Mutating a nanobody against a DUF4911 domain-containing protein

The target was a protein containing DUF4911, a domain of unknown function. Its site combined strand residues, including methionine and tyrosine, with acidic patches in neighboring loops and a helix.

Target sequence: MWIRSQDKEVLTNGDIIYYCHKYGMYTEIRCGKAGISDDYDLVLAAYSTKEKALKVLDEIQKLIYDYQLGGVFQMPQDDEVEA

Starting nanobody sequence: EVQLVESGGGLVQAGDSLRLSCTASGRNLNIPAQAWFRQAPGKEREFVSVIIEKLGFIDYADSVRGRFSISADSAKNTVYLQMNSLKPEDTAVYYCAVETHTYDPRTGRYTETLHWGQGTQVTVSS

Here is the predicted structure of the unmutated complex.
């Protein structure tokens, strides 16, 4: 499955997708590759809450479980996520 | 070394407006996020607003949503906070904060660091 970043400047099929809290300001979703330093991880999205970021991860998980890997998943904007 | 210069604070009446600015300077600046925090007397520093210009992401604390507006001019490494409809409870020292990502040759790793300004006083009298 391919993922397009919020700013649409990155298209990736990374191995590891995770959230990261940023100083009480926002939560990022990042993407990394197995065997590569996390210094090179890509920022896919920022969300105002952890709950929104987890909801987006749940959507990605559902696509993986349903084997609906065709096309590209566009990371939603913060205001498009209800959590 | 990142240096932050805040300006625009002052004494105003309830209902007035103020505009704060904060300019970052330093060598090899990479500033993905810019933010404002505030600290009222006897209280902990609290989040006010953040902007990540590259992602088009902006957020506000609920207490200021609809009254305050954050913007950035990345060509000048400057973040602004437009504060409208000010209330006495907005009285605080306002701090600009910027995130930087810098390479540390001693460790061979990139370092994510949050930098703070010295603060500017905003006082809103009733």
């Amino acid at each position: 499955m391919w993922i397009r970043s919020q700013d649409k400047e990155v298209l990736t099929n990374g191995d590891i997708i995770y959230y990261c809290h940023k100083y009480g300001m926002y939560t990022e979703i990042r993407c990394g590759k197995a065997g590569i330093s996390d210094d090179y991880d890509l920022v896919l999205a920022a969300y105002s809450t952890k709950e929104k970021a987890l909801k987006v991860l749940d959507e990605i998980q559902k696509l993986i479980y349903d084997y609906q890997l065709g096309g590209v998943f566009q990371m939603p904007q913060d205001d498009e996520v209800e959590a | 070394e990142v240096q932050l210069v805040e300006s625009g604070g002052g004494l105003v009446q309830a209902g007035d407006s103020l505009r704060l600015s904060c300019t970052a300077s330093g060598r090899n600046l990479n500033i993905p996020a810019q933010a404002w925090f505030r600290q009222a007397p006897g209280k902990e520093r609290e989040f006010v607003s953040v902007i990540i210009e590259k992602l088009g992401f902006i957020d506000y604390a609920d207490s200021v949503r609809g009254r305050f507006s954050i913007s950035a001019d990345s060509a000048k490494n400057t973040v602004y906070l437009q504060m409208n409809s000010l209330k006495p409870e907005d009285t605080a020292v306002y701090y600009c904060a910027v995130e930087t990502h810098t390479y540390d040759p001693r460790t061979g790793r990139y370092t994510e660091t949050l930098h703070w300004g010295q603060g500017t006083q905003v006082t809103v009298s009733s």

All structures and effects on binding were computed, not measured. Numbering runs sequentially along each chain rather than by an antibody scheme, and every mutation was in the binder.

Initially, the binder's A33, F37, F47, V50 and I52 gathered around target M25 and Y26. In CDR2, K54 paired with target D7 and E9, while L55 and F57 lay against target A46 and its surroundings. CDR3 reached target K22, Y23, R30, D38 and D39. This design served as the current lead until another surpassed it.

With V50→I and Y110→W, the predicted grip on the target was looser. I50 still touched target M25 and Y26, but W110 only grazed target D39, losing tyrosine's backbone hydrogen bond. The binder's K54 also lost both salt bridges. Either larger side chain may have shifted the fit.

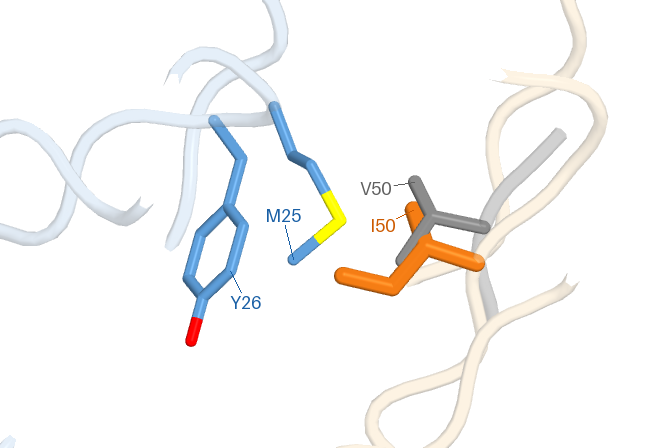
V50→I beside target M25 and Y26, with the old side chain gray, the new one orange and target residues blue. Throughout, dashed lines are the polar contacts of just the one model drawn; some don't hold up in repeat predictions, and the text doesn't count them.

Relative to the current lead, I52→K, K54→R, F57→P and R109→Y were predicted to strongly disfavor complex formation. No reliable pose emerged. The set put a charge where I52 had met target Y26, removed F57's aromatic ring and gave up R109's salt bridges to target D38 and D39, any of which could have hurt.

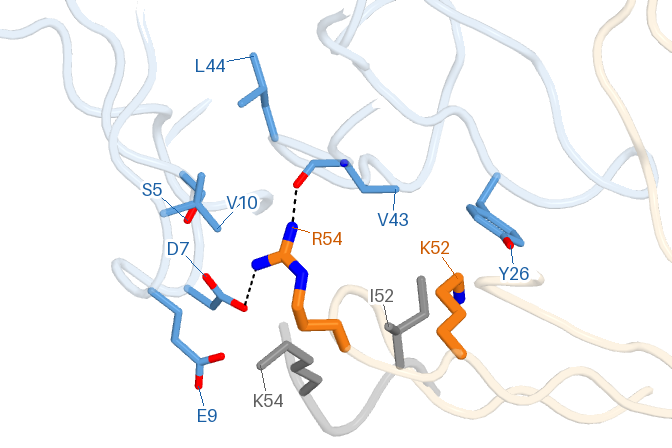
K54→R and I52→K with target D7, E9 and Y26.

For R109→K with E112→W, the computed verdict was impaired binding. K109 stayed positive but made no lasting contact, and the binder's Y110 lost its hydrogen bond to target D39. W112 kept a backbone hydrogen bond to target Y23 but could not replace glutamate's salt bridges to target K22 and R30. Lost charge pairing was the likely cost.

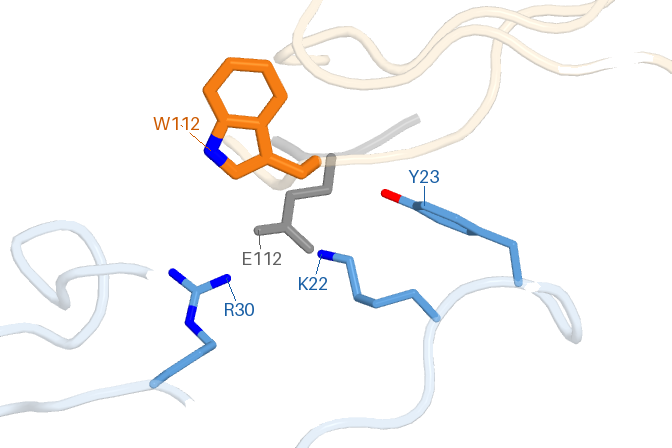
E112→W with target K22, Y23 and R30.

I52→L, F57→W, E99→D and R109→K were predicted to leave the binder far less able to bind. Although each kept its chemical class, the complex could not be placed reliably. Together they reshaped contacts with target Y26, K22 and D39, and no single culprit could be identified.

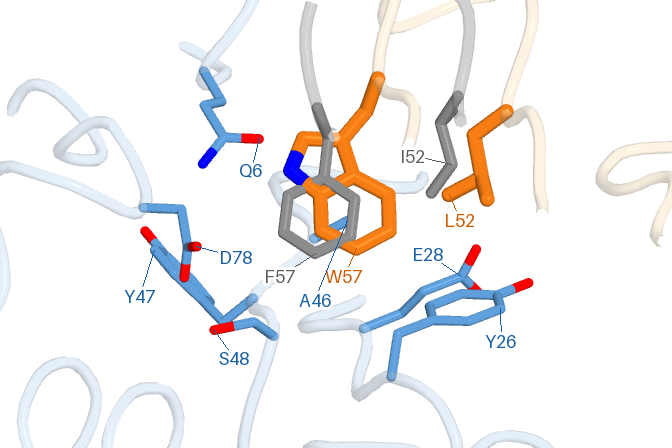
F57→W and I52→L with target Y26, A46, Y47, S48 and D78.

Bearing H101→K and T111→V, the binder was expected to bind more strongly, and this design became the current lead. Neither original residue had held a steady contact. K101 now donated a hydrogen bond to the backbone of target D39, while V111 made no stable contact. A long, positive side chain plausibly suited this acidic patch, though neither mutation was tested alone.

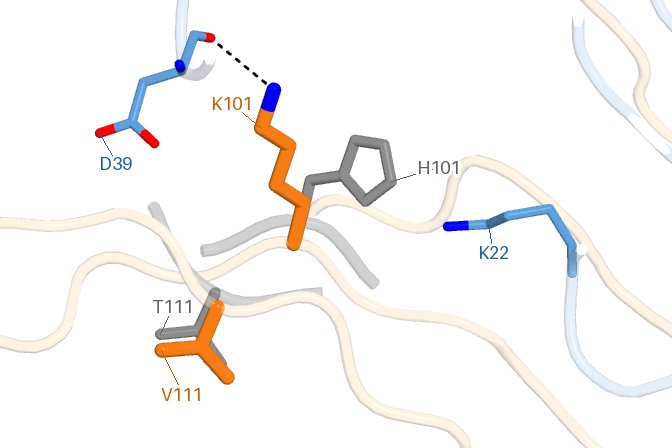
H101→K and T111→V with target K22 and D39.

The I52→V design was a better predicted binder than the current lead and replaced it. Both residues rested against target Y26, so the contacts did not explain the gain. Valine, one carbon smaller, may have fitted more easily beside the ring.

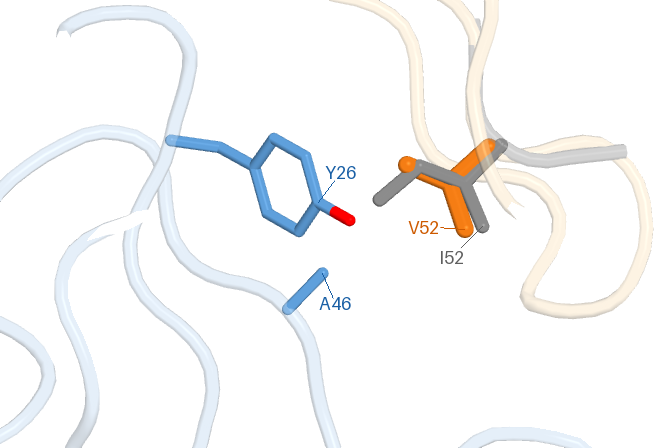
I52→V with target Y26 and A46.

With L55→F, the modelled grip was about as tight as before, and the current lead stayed. Leucine had touched target D7, A45 and A46, and phenylalanine extended this to Q6, V43 and L44. There was room for a ring, but broader contact brought no clear benefit.

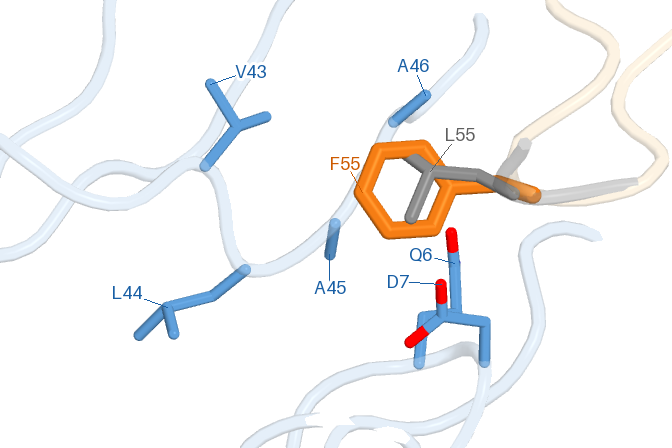
L55→F with target Q6, D7 and V43 through A46.

V50→F, D59→L, E112→K and L114→S together appeared to strongly disfavor the computed complex, leaving no dependable pose. K112 reversed a charge that had paired with target K22 and R30, making repulsion plausible. F50 also added bulk by target M25 and Y26, and S114 removed a hydrophobic side chain from target Y23 and M25. D59 had only brushed target S48.

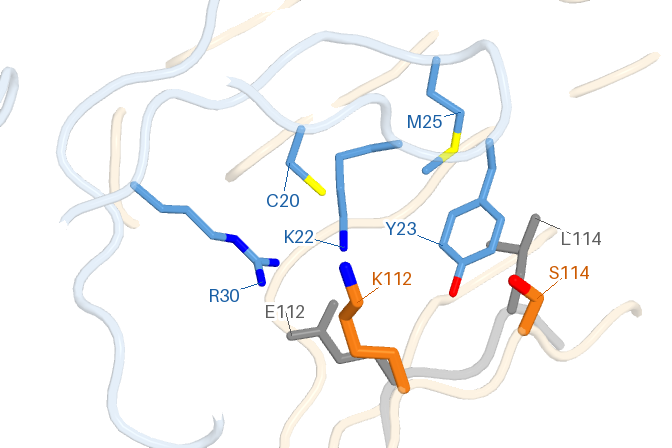
E112→K and L114→S laid onto the earlier design's pose, with target K22, Y23, M25 and R30.

The predicted verdict on K54→R, F57→S, K101→F and Y110→N was severe impairment. With no trustworthy pose, only the old contacts offered clues. Serine could hardly cover F57's surface from target Y26 to D78, and both K101 and Y110 had been hydrogen-bonded to target D39.

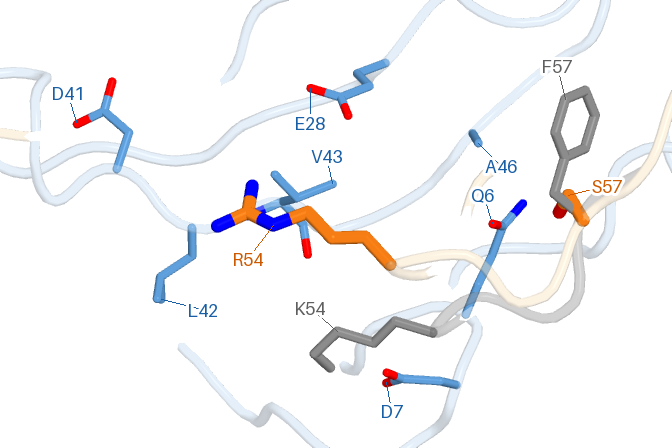
K54→R and F57→S laid onto the earlier design's pose, with target Q6, D7 and A46.

K54→H alone was predicted to leave the binder less able to bind. Lysine's salt bridges to target D7 and E9 gave way to a glancing contact with D7. Histidine is shorter and mostly neutral, so this acidic loop probably needed lysine's charge, reach or both.

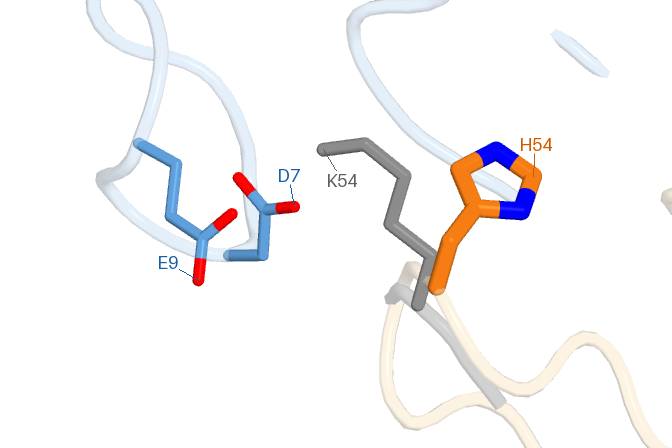
K54→H with target D7 and E9.

Carrying both K54→H and L114→S, the binder was expected to bind much less strongly, and no convincing pose was found. Because K54→H alone had cost less, L114→S apparently added to the damage. A small, polar serine would poorly replace leucine against target Y23 and M25.

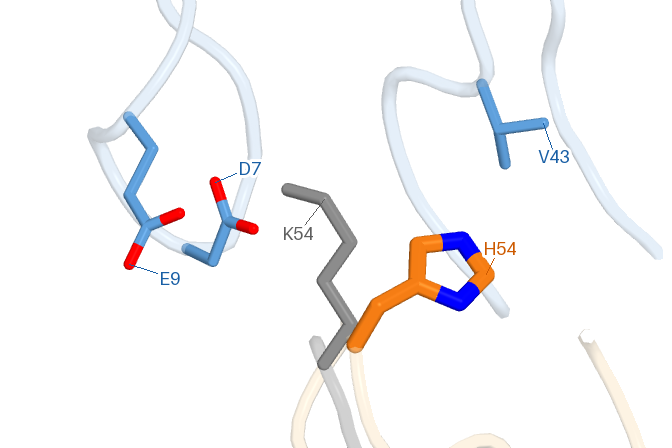
K54→H with target D7, E9 and V43.

The design with A33→L and R109→A was a worse predicted binder than the current lead. L33 reached beyond target Y26 to Y23 and M25, and the binder's E99 switched its hydrogen bond from target Y26 to Y23. A109 lost arginine's salt bridges to target D38 and D39. That loss may have outweighed the added packing, or leucine may itself have crowded the site.

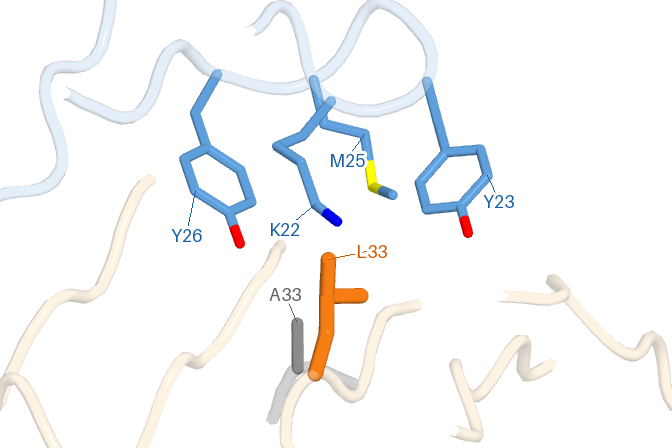
A33→L with target K22, Y23, M25 and Y26.

E99→D left the predicted grip essentially unchanged and was not retained here. The shorter acid kept the salt bridge to target K22 and hydrogen-bonded to target Y23 instead of Y26. Either acid seemed able to serve.

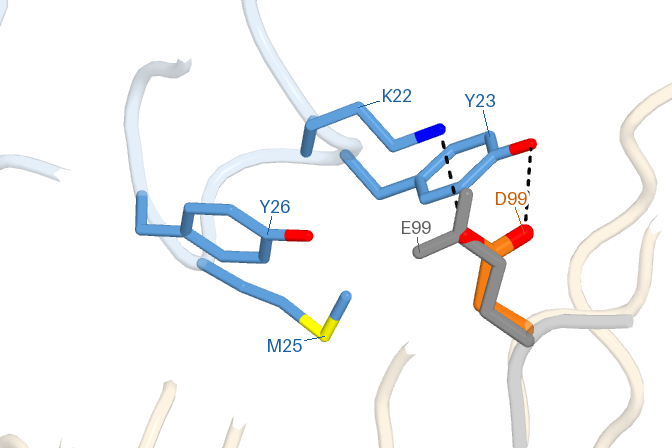
E99→D with target K22, Y23, M25 and Y26.

G108→A with Y110→F seemed to leave modelled complex formation about the same, so the current lead stood. Position 108 still only skimmed target D39. F110 preserved both the packing and the backbone hydrogen bond to that residue, suggesting that tyrosine's hydroxyl was dispensable.

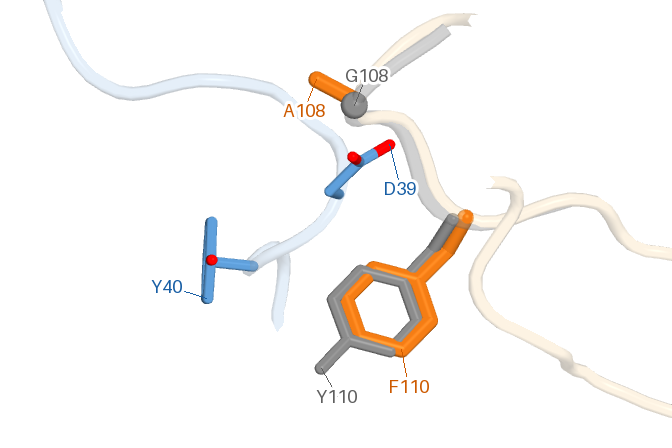
Y110→F and G108→A with target D39 and Y40.

For T102→S, the computed verdict was no real change, and the mutation was set aside. Neither residue held a steady target contact. The binder's R109 gained a hydrogen bond to target S37, without evident benefit.

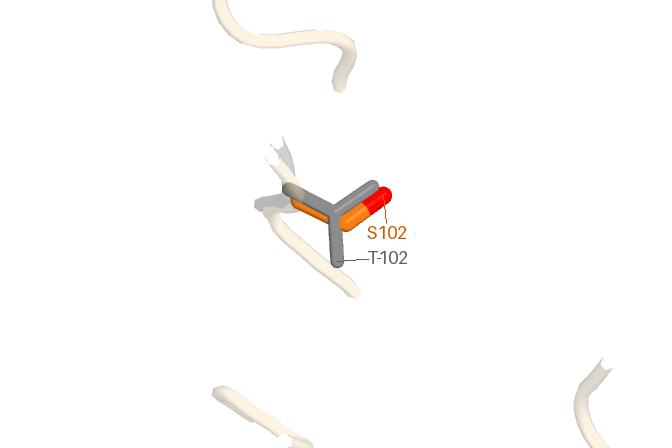
T102→S, with no target residue close enough to be drawn.

V50→N, V52→I, L55→I and Y110→R were predicted to leave the binder much less able to bind. N50 traded packing on target M25 and Y26 for a hydrogen bond to the M25 backbone. I52 undid the earlier favorable mutation, and I55 shifted toward target Y47 and D78. R110 left target D39 for the backbone of D41 and, along with the binder's K101, sat near the positive target R30. Binder contacts also vanished between K54 and target E9, F57 and target Y26, and R109 and target D38. Charge repulsion and poorer packing probably both contributed.

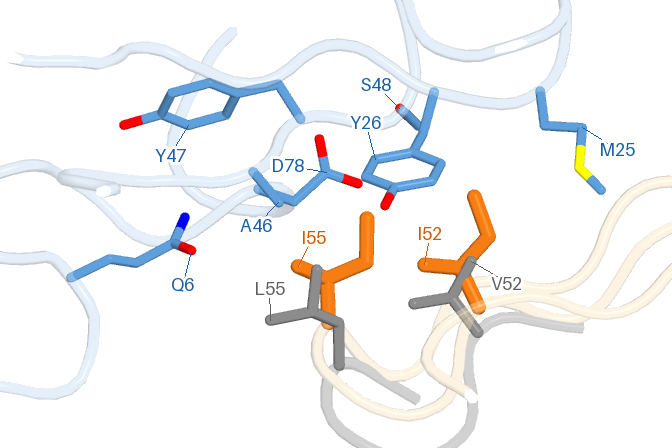
L55→I and V52→I, with the old binder laid onto the new pose, near target Y26, A46, Y47 and D78.

Bearing P32→L, L55→F, E99→D and T107→L, the binder was expected to bind more strongly and became the current lead. F55 and D99 repeated the contacts they had made singly, L32 lightly touched target Y26, and L107 made no steady contact. The binder's Y110 gained packing on target Y40, while E112 lost its hydrogen bond to target Y23 and L114 lost contact with target M25. Since L55→F and E99→D had each been neutral, the gain presumably involved the new leucines or the combination, but the contacts did not settle which.

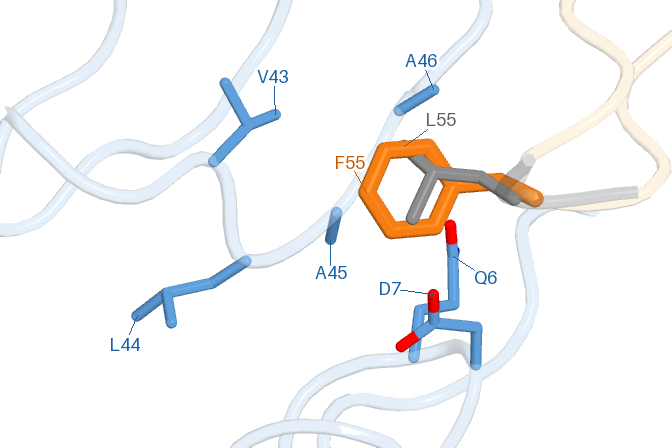
L55→F with target Q6, D7 and V43 through A46.

This design was the best overall, with a confidently modelled interface and far better predicted binding than the start. It carried P32→L, I52→V, L55→F, E99→D, H101→K, T107→L and T111→V.

Final nanobody sequence: EVQLVESGGGLVQAGDSLRLSCTASGRNLNILAQAWFRQAPGKEREFVSVIVEKFGFIDYADSVRGRFSISADSAKNTVYLQMNSLKPEDTAVYYCAVDTKTYDPRLGRYVETLHWGQGTQVTVSS

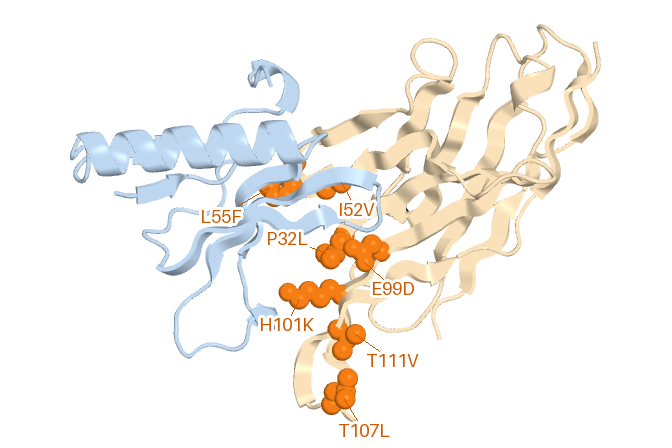
The whole final complex, with the target pale blue, the binder pale orange and side chains that differ from the start as orange spheres.

The predictions favored a hydrophobic surface around target M25 and Y26, built from the binder's small A33, A35, V50 and V52 and its framework F37 and F47. Valine was preferred to isoleucine at 52. Binder F57 covered target Y26, A46 through S48 and D78, position 55 accepted leucine or phenylalanine, and L114 supplied hydrophobic contact with target Y23.

Around that core, they favored complementary charges: binder K54 at target D7, K101 and R109 at the target's D38 and D39 patch, either acid at 99 facing target K22, and E112 between target K22 and R30. Tyrosine or phenylalanine suited binder position 110. Histidine at 54 and serine at 114 were disfavored. On weaker evidence from combined mutations, the predictions also argued against replacing F57, R109 or E112, putting bulk or polarity at 50, and placing arginine at 110 near target R30.